Biochemist: The surface this antibody Fv covers is a patch of loop, helix and strand on a DUF3489 domain-containing protein from Sphingomonadaceae.

The target is: MDDIQQTTESVSEAPAPARPSKAAAVIKLLSRNRGATLADIMEATHWQAHSARAFLSGVRKKRELLKEARRTGETSYRLAN

The starting Fv is: VH: QVQLQESGPGLVKPSETLSLTCTVSGFSVEHAFGHWVRQAPGKGLEWLGVIDKNGKTQYNTPFTSRLTISVDTSKNQFSLKLSSVTAADTAVYYCAREGDLAFDHWGQGTLVTVSS VL: EIVLTQSPDFQSVTPKEKVTITCRASQSVDEYLHWYQQKPDQSPKLLIKHINELESGIPSRFSGSGSGTDFTLTINSLEAEDAATYYCQQTYGSPYTFGQGTKLEIK

Modelled complex:
């Protein structure tokens, strides 16, 4: 389910940034002050719910992942910094 | 591709009930919040209410006695009923999806005219 | 209820000029301030969410800024296709509310 893509390896200048992988996109979402819900992750990656949960489990093994409630009652996840 | 489409009668008599359905494709109503918004001709946007996947609703204060929003997860639809309508309820009615706390997708809108 | 007041109500603008639209909230809405574009006879379209996050497919000439109670939508080089009504919206708290709208026309 992970879709990692590398677009640029060798440049004399750093032109456009390389397109981020789905994993990198999720880390960006988790780094926001509001974090991300499971739905936010699924929308950004086109992953199914079980894949998004598996990714979060993997992140939690390596980094502190906070579990918080949004004003909507949804559970959000955010990287502790 | 996420799409929302409103359907229902375009003409409603005063004192009757306005009834609209929002049919959703490209996502499940179980994964997002469904909203209703209306716009009277030449006027701004007015939020009516929201429903979550569990059927829990919140309504804008002026509508709490007249408005019912419901969800049918098996049909991937959510619906609006507004009772006791008057000419002031004439508007374009939109359904919208809330994702990441913003209304990221909107239906095309349907005009409902309340006329005697 | 949180009132959003936009300024100006109406603006007639020459193409390629910079346009600034403001939205003032009656109380802090934190980061839950969003901007929508509505062209004549069309539904609203999300441009910017959470103050400054440009939605996918929206031209980079659109940007947002602000914090707390004072927010700004900027169009850095107006195109003819940008003629529309613009609305700010808060989703900080129920009832969710919109500004009264700012209509932009092309001179």

How do they meet?

Structural biologist: Every structure and outcome here is a model's prediction, not an experimental result. Numbering runs sequentially along each chain, without an antibody scheme. The target presents Arg32, Arg34, Arg71 and Thr72 on loops, Asp40 and Glu43 on a helix, and Arg70 and Glu74 in strands. Both antibody chains touch this patch, and the starting Fv is our first incumbent.

Biochemist: What is the expected outcome of heavy-chain Gly99Ala, relative to the incumbent?

Structural biologist: Binding is likely improved, and this design becomes the incumbent. Neither residue makes a steady target contact from this CDR-H3 position, so contacts don't explain the gain. Alanine may make the loop less flexible.

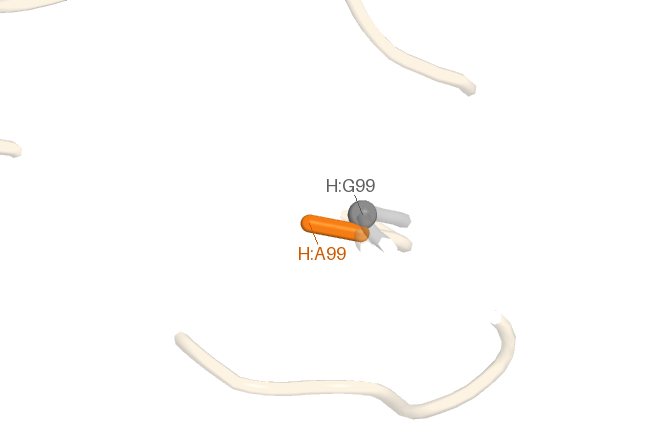
Heavy-chain Gly99Ala, with old in gray and new in orange; target residues, blue in other close-ups, are too distant to appear. Only one of the repeated predictions is pictured each time, with dashes for its possible hydrogen bonds; some don't hold up in repeat predictions, and the text doesn't count them.

Biochemist: Does heavy-chain Glu98Arg reduce affinity?

Structural biologist: Yes, predicted affinity falls sharply. This CDR-H3 glutamate only grazes target Thr72, yet with arginine the Fv cannot be placed reliably. Reversing the charge near an arginine-rich surface plausibly causes repulsion.

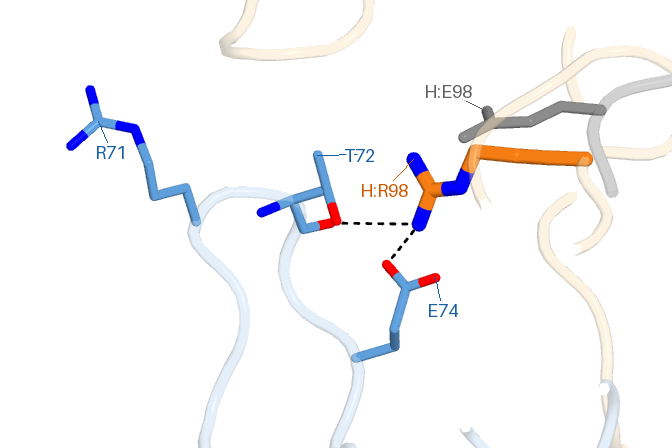
Heavy-chain Glu98Arg beside target Arg71, Thr72 and Glu74.

Biochemist: Up, down or flat: binding after heavy-chain Gln58Glu?

Structural biologist: Far down, in the prediction. The CDR-H2 glutamine has no lasting target contact, and glutamate leaves the binding arrangement uncertain. The contacts offer no explanation, but added negative charge evidently isn't welcome everywhere.

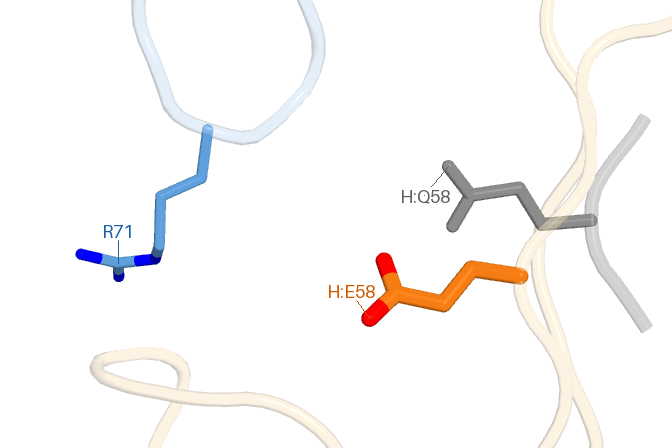
Heavy-chain Gln58Glu with target Arg71.

Biochemist: Should light-chain Glu53Gln be avoided?

Structural biologist: Yes, modeled binding drops steeply. The CDR-L2 glutamate forms a salt bridge with target Arg34. Glutamine has a similar shape but no charge and yields no dependable complex, suggesting that the charge matters.

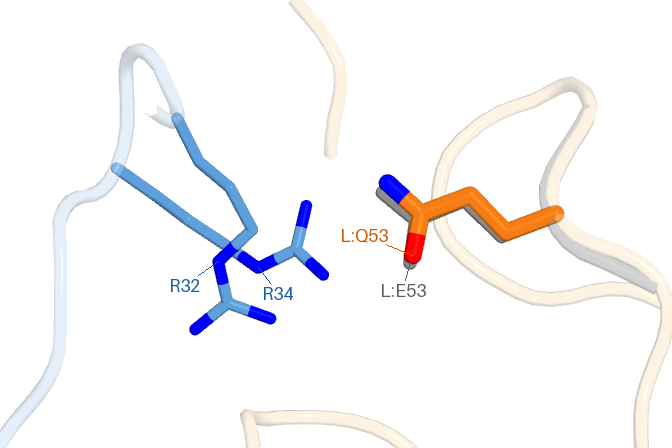
Light-chain Glu53Gln, overlaid on the incumbent's pose, with target Arg32 and Arg34.

Biochemist: If the incumbent acquires heavy-chain Leu101Asp, which way does binding move?

Structural biologist: Most likely a long way downward. This CDR-H3 leucine rests against target Arg70, whereas the aspartate design has no well-defined placement. Arginine also offers a hydrocarbon stem to pack against, which probably suits leucine better.

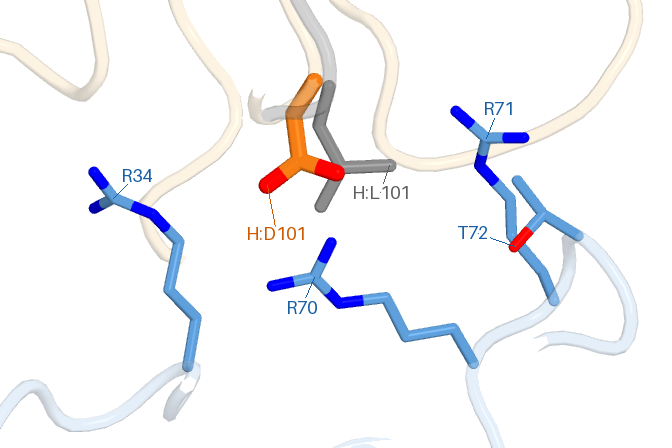
Heavy-chain Leu101Asp, overlaid on the incumbent's pose, with target Arg34, Arg70, Arg71 and Thr72.

Biochemist: Does light-chain Glu53Val favor or disfavor binding?

Structural biologist: It strongly disfavors predicted binding. Valine cannot form the salt bridge to target Arg34, and the complex becomes uncertain. Polar and nonpolar replacements both lose, which points again to the missing charge.

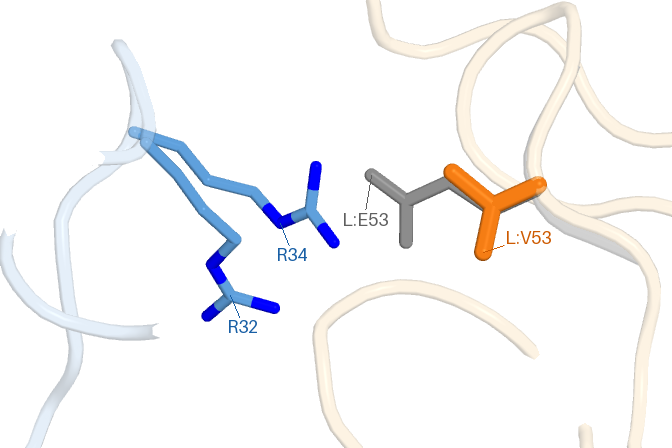
Light-chain Glu53Val, overlaid on the incumbent's pose, with target Arg32 and Arg34.

Biochemist: How should light-chain Tyr92Phe compare with the incumbent?

Structural biologist: Binding is likely comparable, so the incumbent stays. The CDR-L3 tyrosine just brushes target Arg71. Phenylalanine lies against that arginine and makes a backbone hydrogen bond to it, but the closer contact brings no clear benefit.

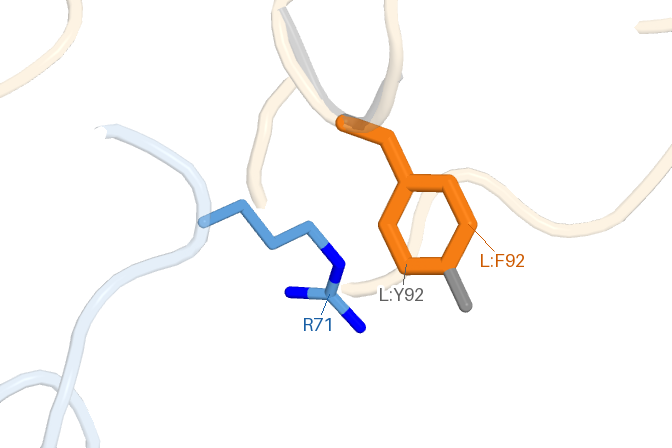
Light-chain Tyr92Phe near target Arg71, with the incumbent overlaid on the new pose.

Biochemist: Does light-chain Tyr92Leu reduce affinity?

Structural biologist: No, it raises predicted affinity, and the edit joins heavy-chain Gly99Ala in the incumbent. Leucine, like tyrosine, hardly reaches target Arg71, so the contacts leave this unexplained. A smaller, nonaromatic side chain may fit the loop better.

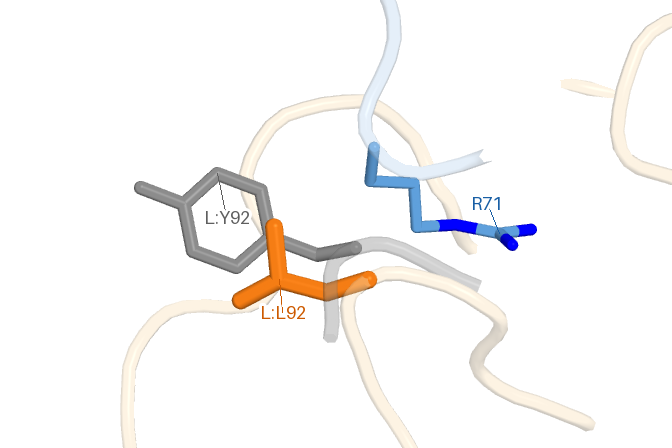
Light-chain Tyr92Leu near target Arg71.

Biochemist: Is binding up, down or flat after heavy-chain Arg97His?

Structural biologist: Expected binding is sharply down. This CDR-H3 arginine forms a salt bridge with Glu43 on the target's helix, and histidine gives no trustworthy pose. Being shorter and mostly neutral, it probably cannot sustain that pairing.

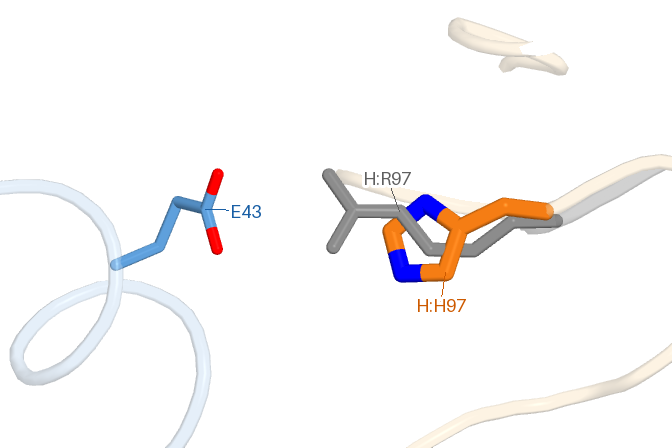
Heavy-chain Arg97His, overlaid on the incumbent's pose, with target Glu43.

Biochemist: Is light-chain His50Trp an edit to avoid?

Structural biologist: Yes, computed binding drops greatly. The CDR-L2 histidine sits against target Arg34, while tryptophan leaves the Fv's position unresolved. Its larger ring system may crowd the space around that arginine.

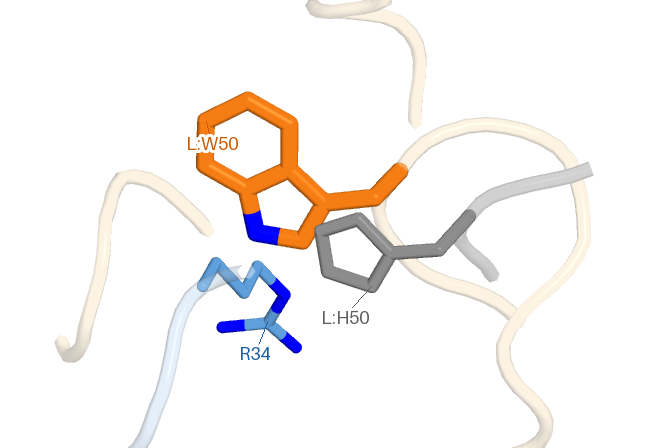
Light-chain His50Trp beside target Arg34.

Biochemist: Suppose the incumbent, now carrying light-chain Leu92, acquires heavy-chain Leu101Asp. Where does binding go?

Structural biologist: Steeply downward again, most likely. The leucine that lies against target Arg70 is gone, and no convincing complex emerges. The light-chain edit does not appear to compensate.

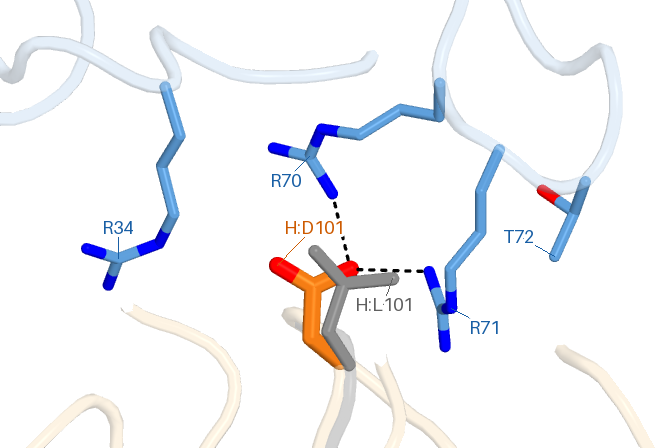
Heavy-chain Leu101Asp with target Arg34, Arg70, Arg71 and Thr72.

Biochemist: Would you say light-chain Tyr96Leu favors or disfavors binding?

Structural biologist: It strongly favors predicted binding, and this design becomes the incumbent. The CDR-L3 tyrosine both presses against target Arg71 and hydrogen-bonds to it, while leucine keeps only the packing. Losing a hydrogen bond doesn't itself explain a gain, but the smaller side chain may give the arginine room to settle.

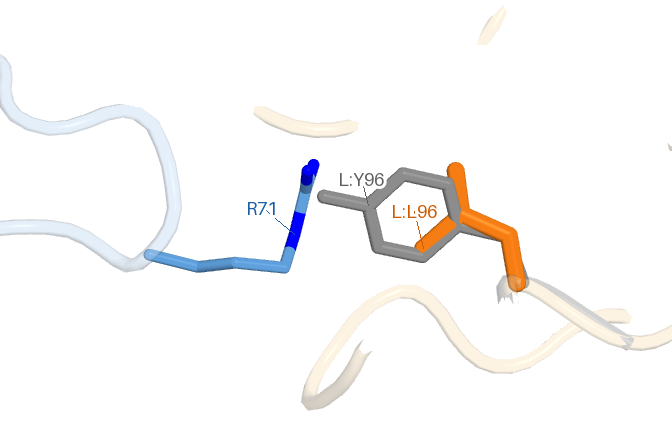
Light-chain Tyr96Leu beside target Arg71, with the earlier binder overlaid on the new pose.

Biochemist: What outcome is expected for heavy-chain Asp100Gln against this incumbent?

Structural biologist: Binding is likely much impaired. The CDR-H3 aspartate forms salt bridges with target Arg32, Arg34 and Arg70, despite lying against the like-charged target Asp40. Glutamine merely skims target Asp40 and Glu43, and the pose shifts. Light-chain framework Lys49 is also no longer close to target Arg32 and Arg34, but any relief from repulsion seems too small to offset the lost bridges.

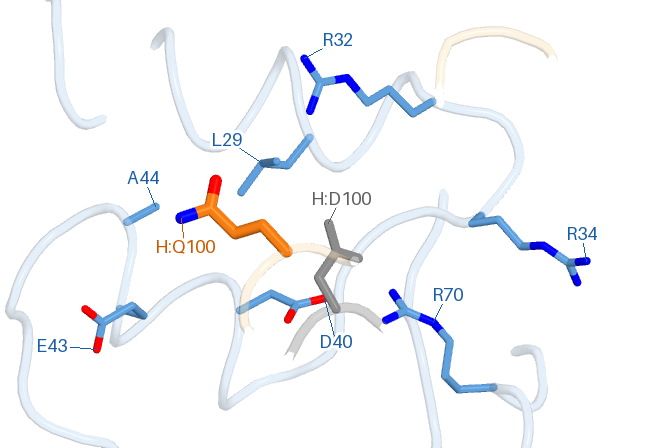
Heavy-chain Asp100Gln among target residues including Arg32, Arg34, Asp40, Glu43 and Arg70.

Biochemist: Does light-chain Leu96Val lower affinity?

Structural biologist: Yes, modeled affinity is lower. Leucine nestles against target Arg71, which valine scarcely reaches. Light-chain Lys49 also loses its proximity to the like-charged target Arg32, without rescuing the design. Leucine seems to balance reach and bulk better than either valine or tyrosine.

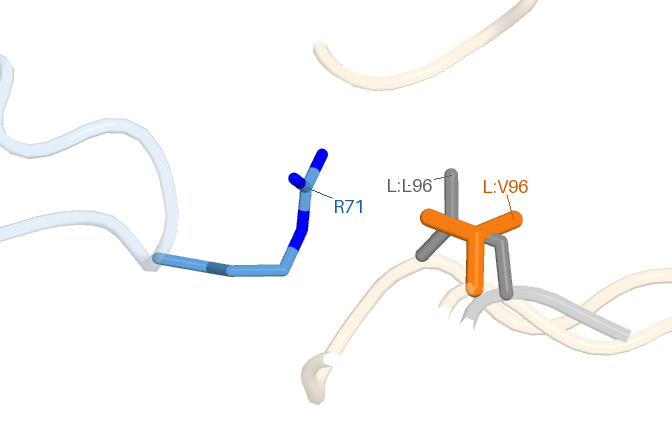
Light-chain Leu96Val beside target Arg71.

Biochemist: After light-chain Thr91Leu: up, down or flat?

Structural biologist: Predicted binding is down. Both residues make a backbone hydrogen bond to target Arg71 from CDR-L3, so that contact doesn't account for the difference. Leucine may simply be too bulky here.

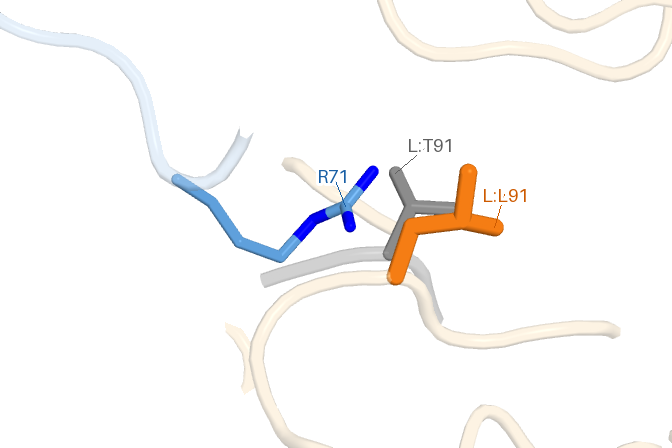
Light-chain Thr91Leu beside target Arg71.

Biochemist: Should heavy-chain Asp100Asn be avoided?

Structural biologist: Yes, expected binding falls heavily. Asparagine nearly matches aspartate in size but cannot form its salt bridges to target Arg32, Arg34 and Arg70, and no reliable arrangement results. Together with the glutamine design, this implies a need for negative charge.

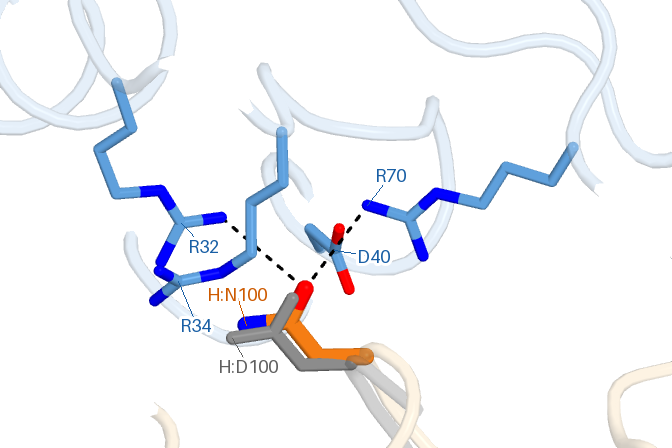
Heavy-chain Asp100Asn with target Arg32, Arg34, Asp40 and Arg70.

Biochemist: If the incumbent with light-chain Leu96 acquires heavy-chain Leu101Asp, which direction does binding take?

Structural biologist: Far downward, most likely. This time aspartate keeps the packing against target Arg70 and even adds a salt bridge to it. Since the edit loses in every background tried, I infer that partly burying a charge here costs more than the pairing returns.

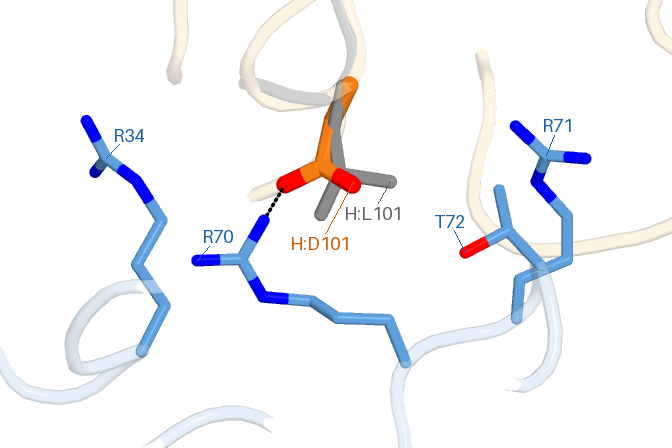
Heavy-chain Leu101Asp amid target Arg34, Arg70, Arg71 and Thr72.

Biochemist: Which design is best overall?

Structural biologist: The one carrying heavy-chain Gly99Ala + light-chain Tyr92Leu + light-chain Tyr96Leu. It is predicted to bind far better than the starting Fv, with a confidently modeled interface.

Its sequence is: VH: QVQLQESGPGLVKPSETLSLTCTVSGFSVEHAFGHWVRQAPGKGLEWLGVIDKNGKTQYNTPFTSRLTISVDTSKNQFSLKLSSVTAADTAVYYCAREADLAFDHWGQGTLVTVSS VL: EIVLTQSPDFQSVTPKEKVTITCRASQSVDEYLHWYQQKPDQSPKLLIKHINELESGIPSRFSGSGSGTDFTLTINSLEAEDAATYYCQQTLGSPLTFGQGTKLEIK

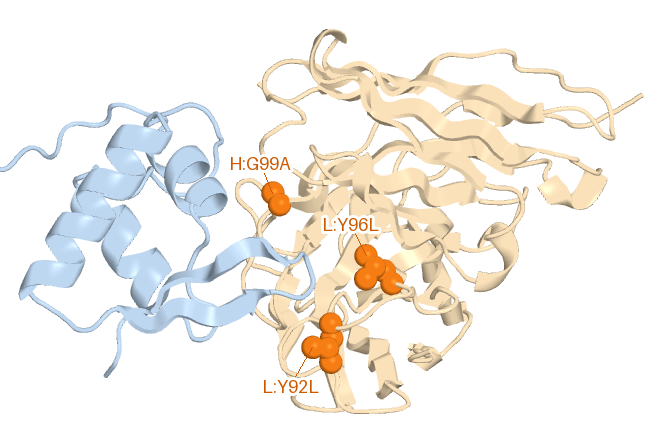
The whole final complex, with the target pale blue, the binder pale orange and side chains that differ from the start as orange spheres.

Biochemist: So what does this target want from a binder?

Structural biologist: The predictions favor precisely placed charges: heavy-chain Asp100 among target Arg32, Arg34 and Arg70, light-chain Glu53 at target Arg34, and heavy-chain Arg97 at target Glu43. They also favor keeping heavy-chain Glu98, which forms a salt bridge with target Arg71 in the final design.

Around those charges, they prefer moderately sized packing partners: heavy-chain Leu101 on target Arg70, light-chain Leu96 on target Arg71, and light-chain His50 on target Arg34, where it also hydrogen-bonds in the final design. Heavy-chain Ala99 and light-chain Thr91 and Leu92 are preferred for less obvious reasons. Heavy-chain His31 covers target Met42, and heavy-chain Phe33 covers target Thr72 and Glu74, though no edit tests either.

The predictions argue against neutralizing or reversing the paired charges, enlarging light-chain His50 or Thr91, and shortening light-chain Leu96. They also disfavor Glu58 and Asp101 in the heavy chain: even on an arginine-rich target, the value of an acidic side chain depends on where it sits.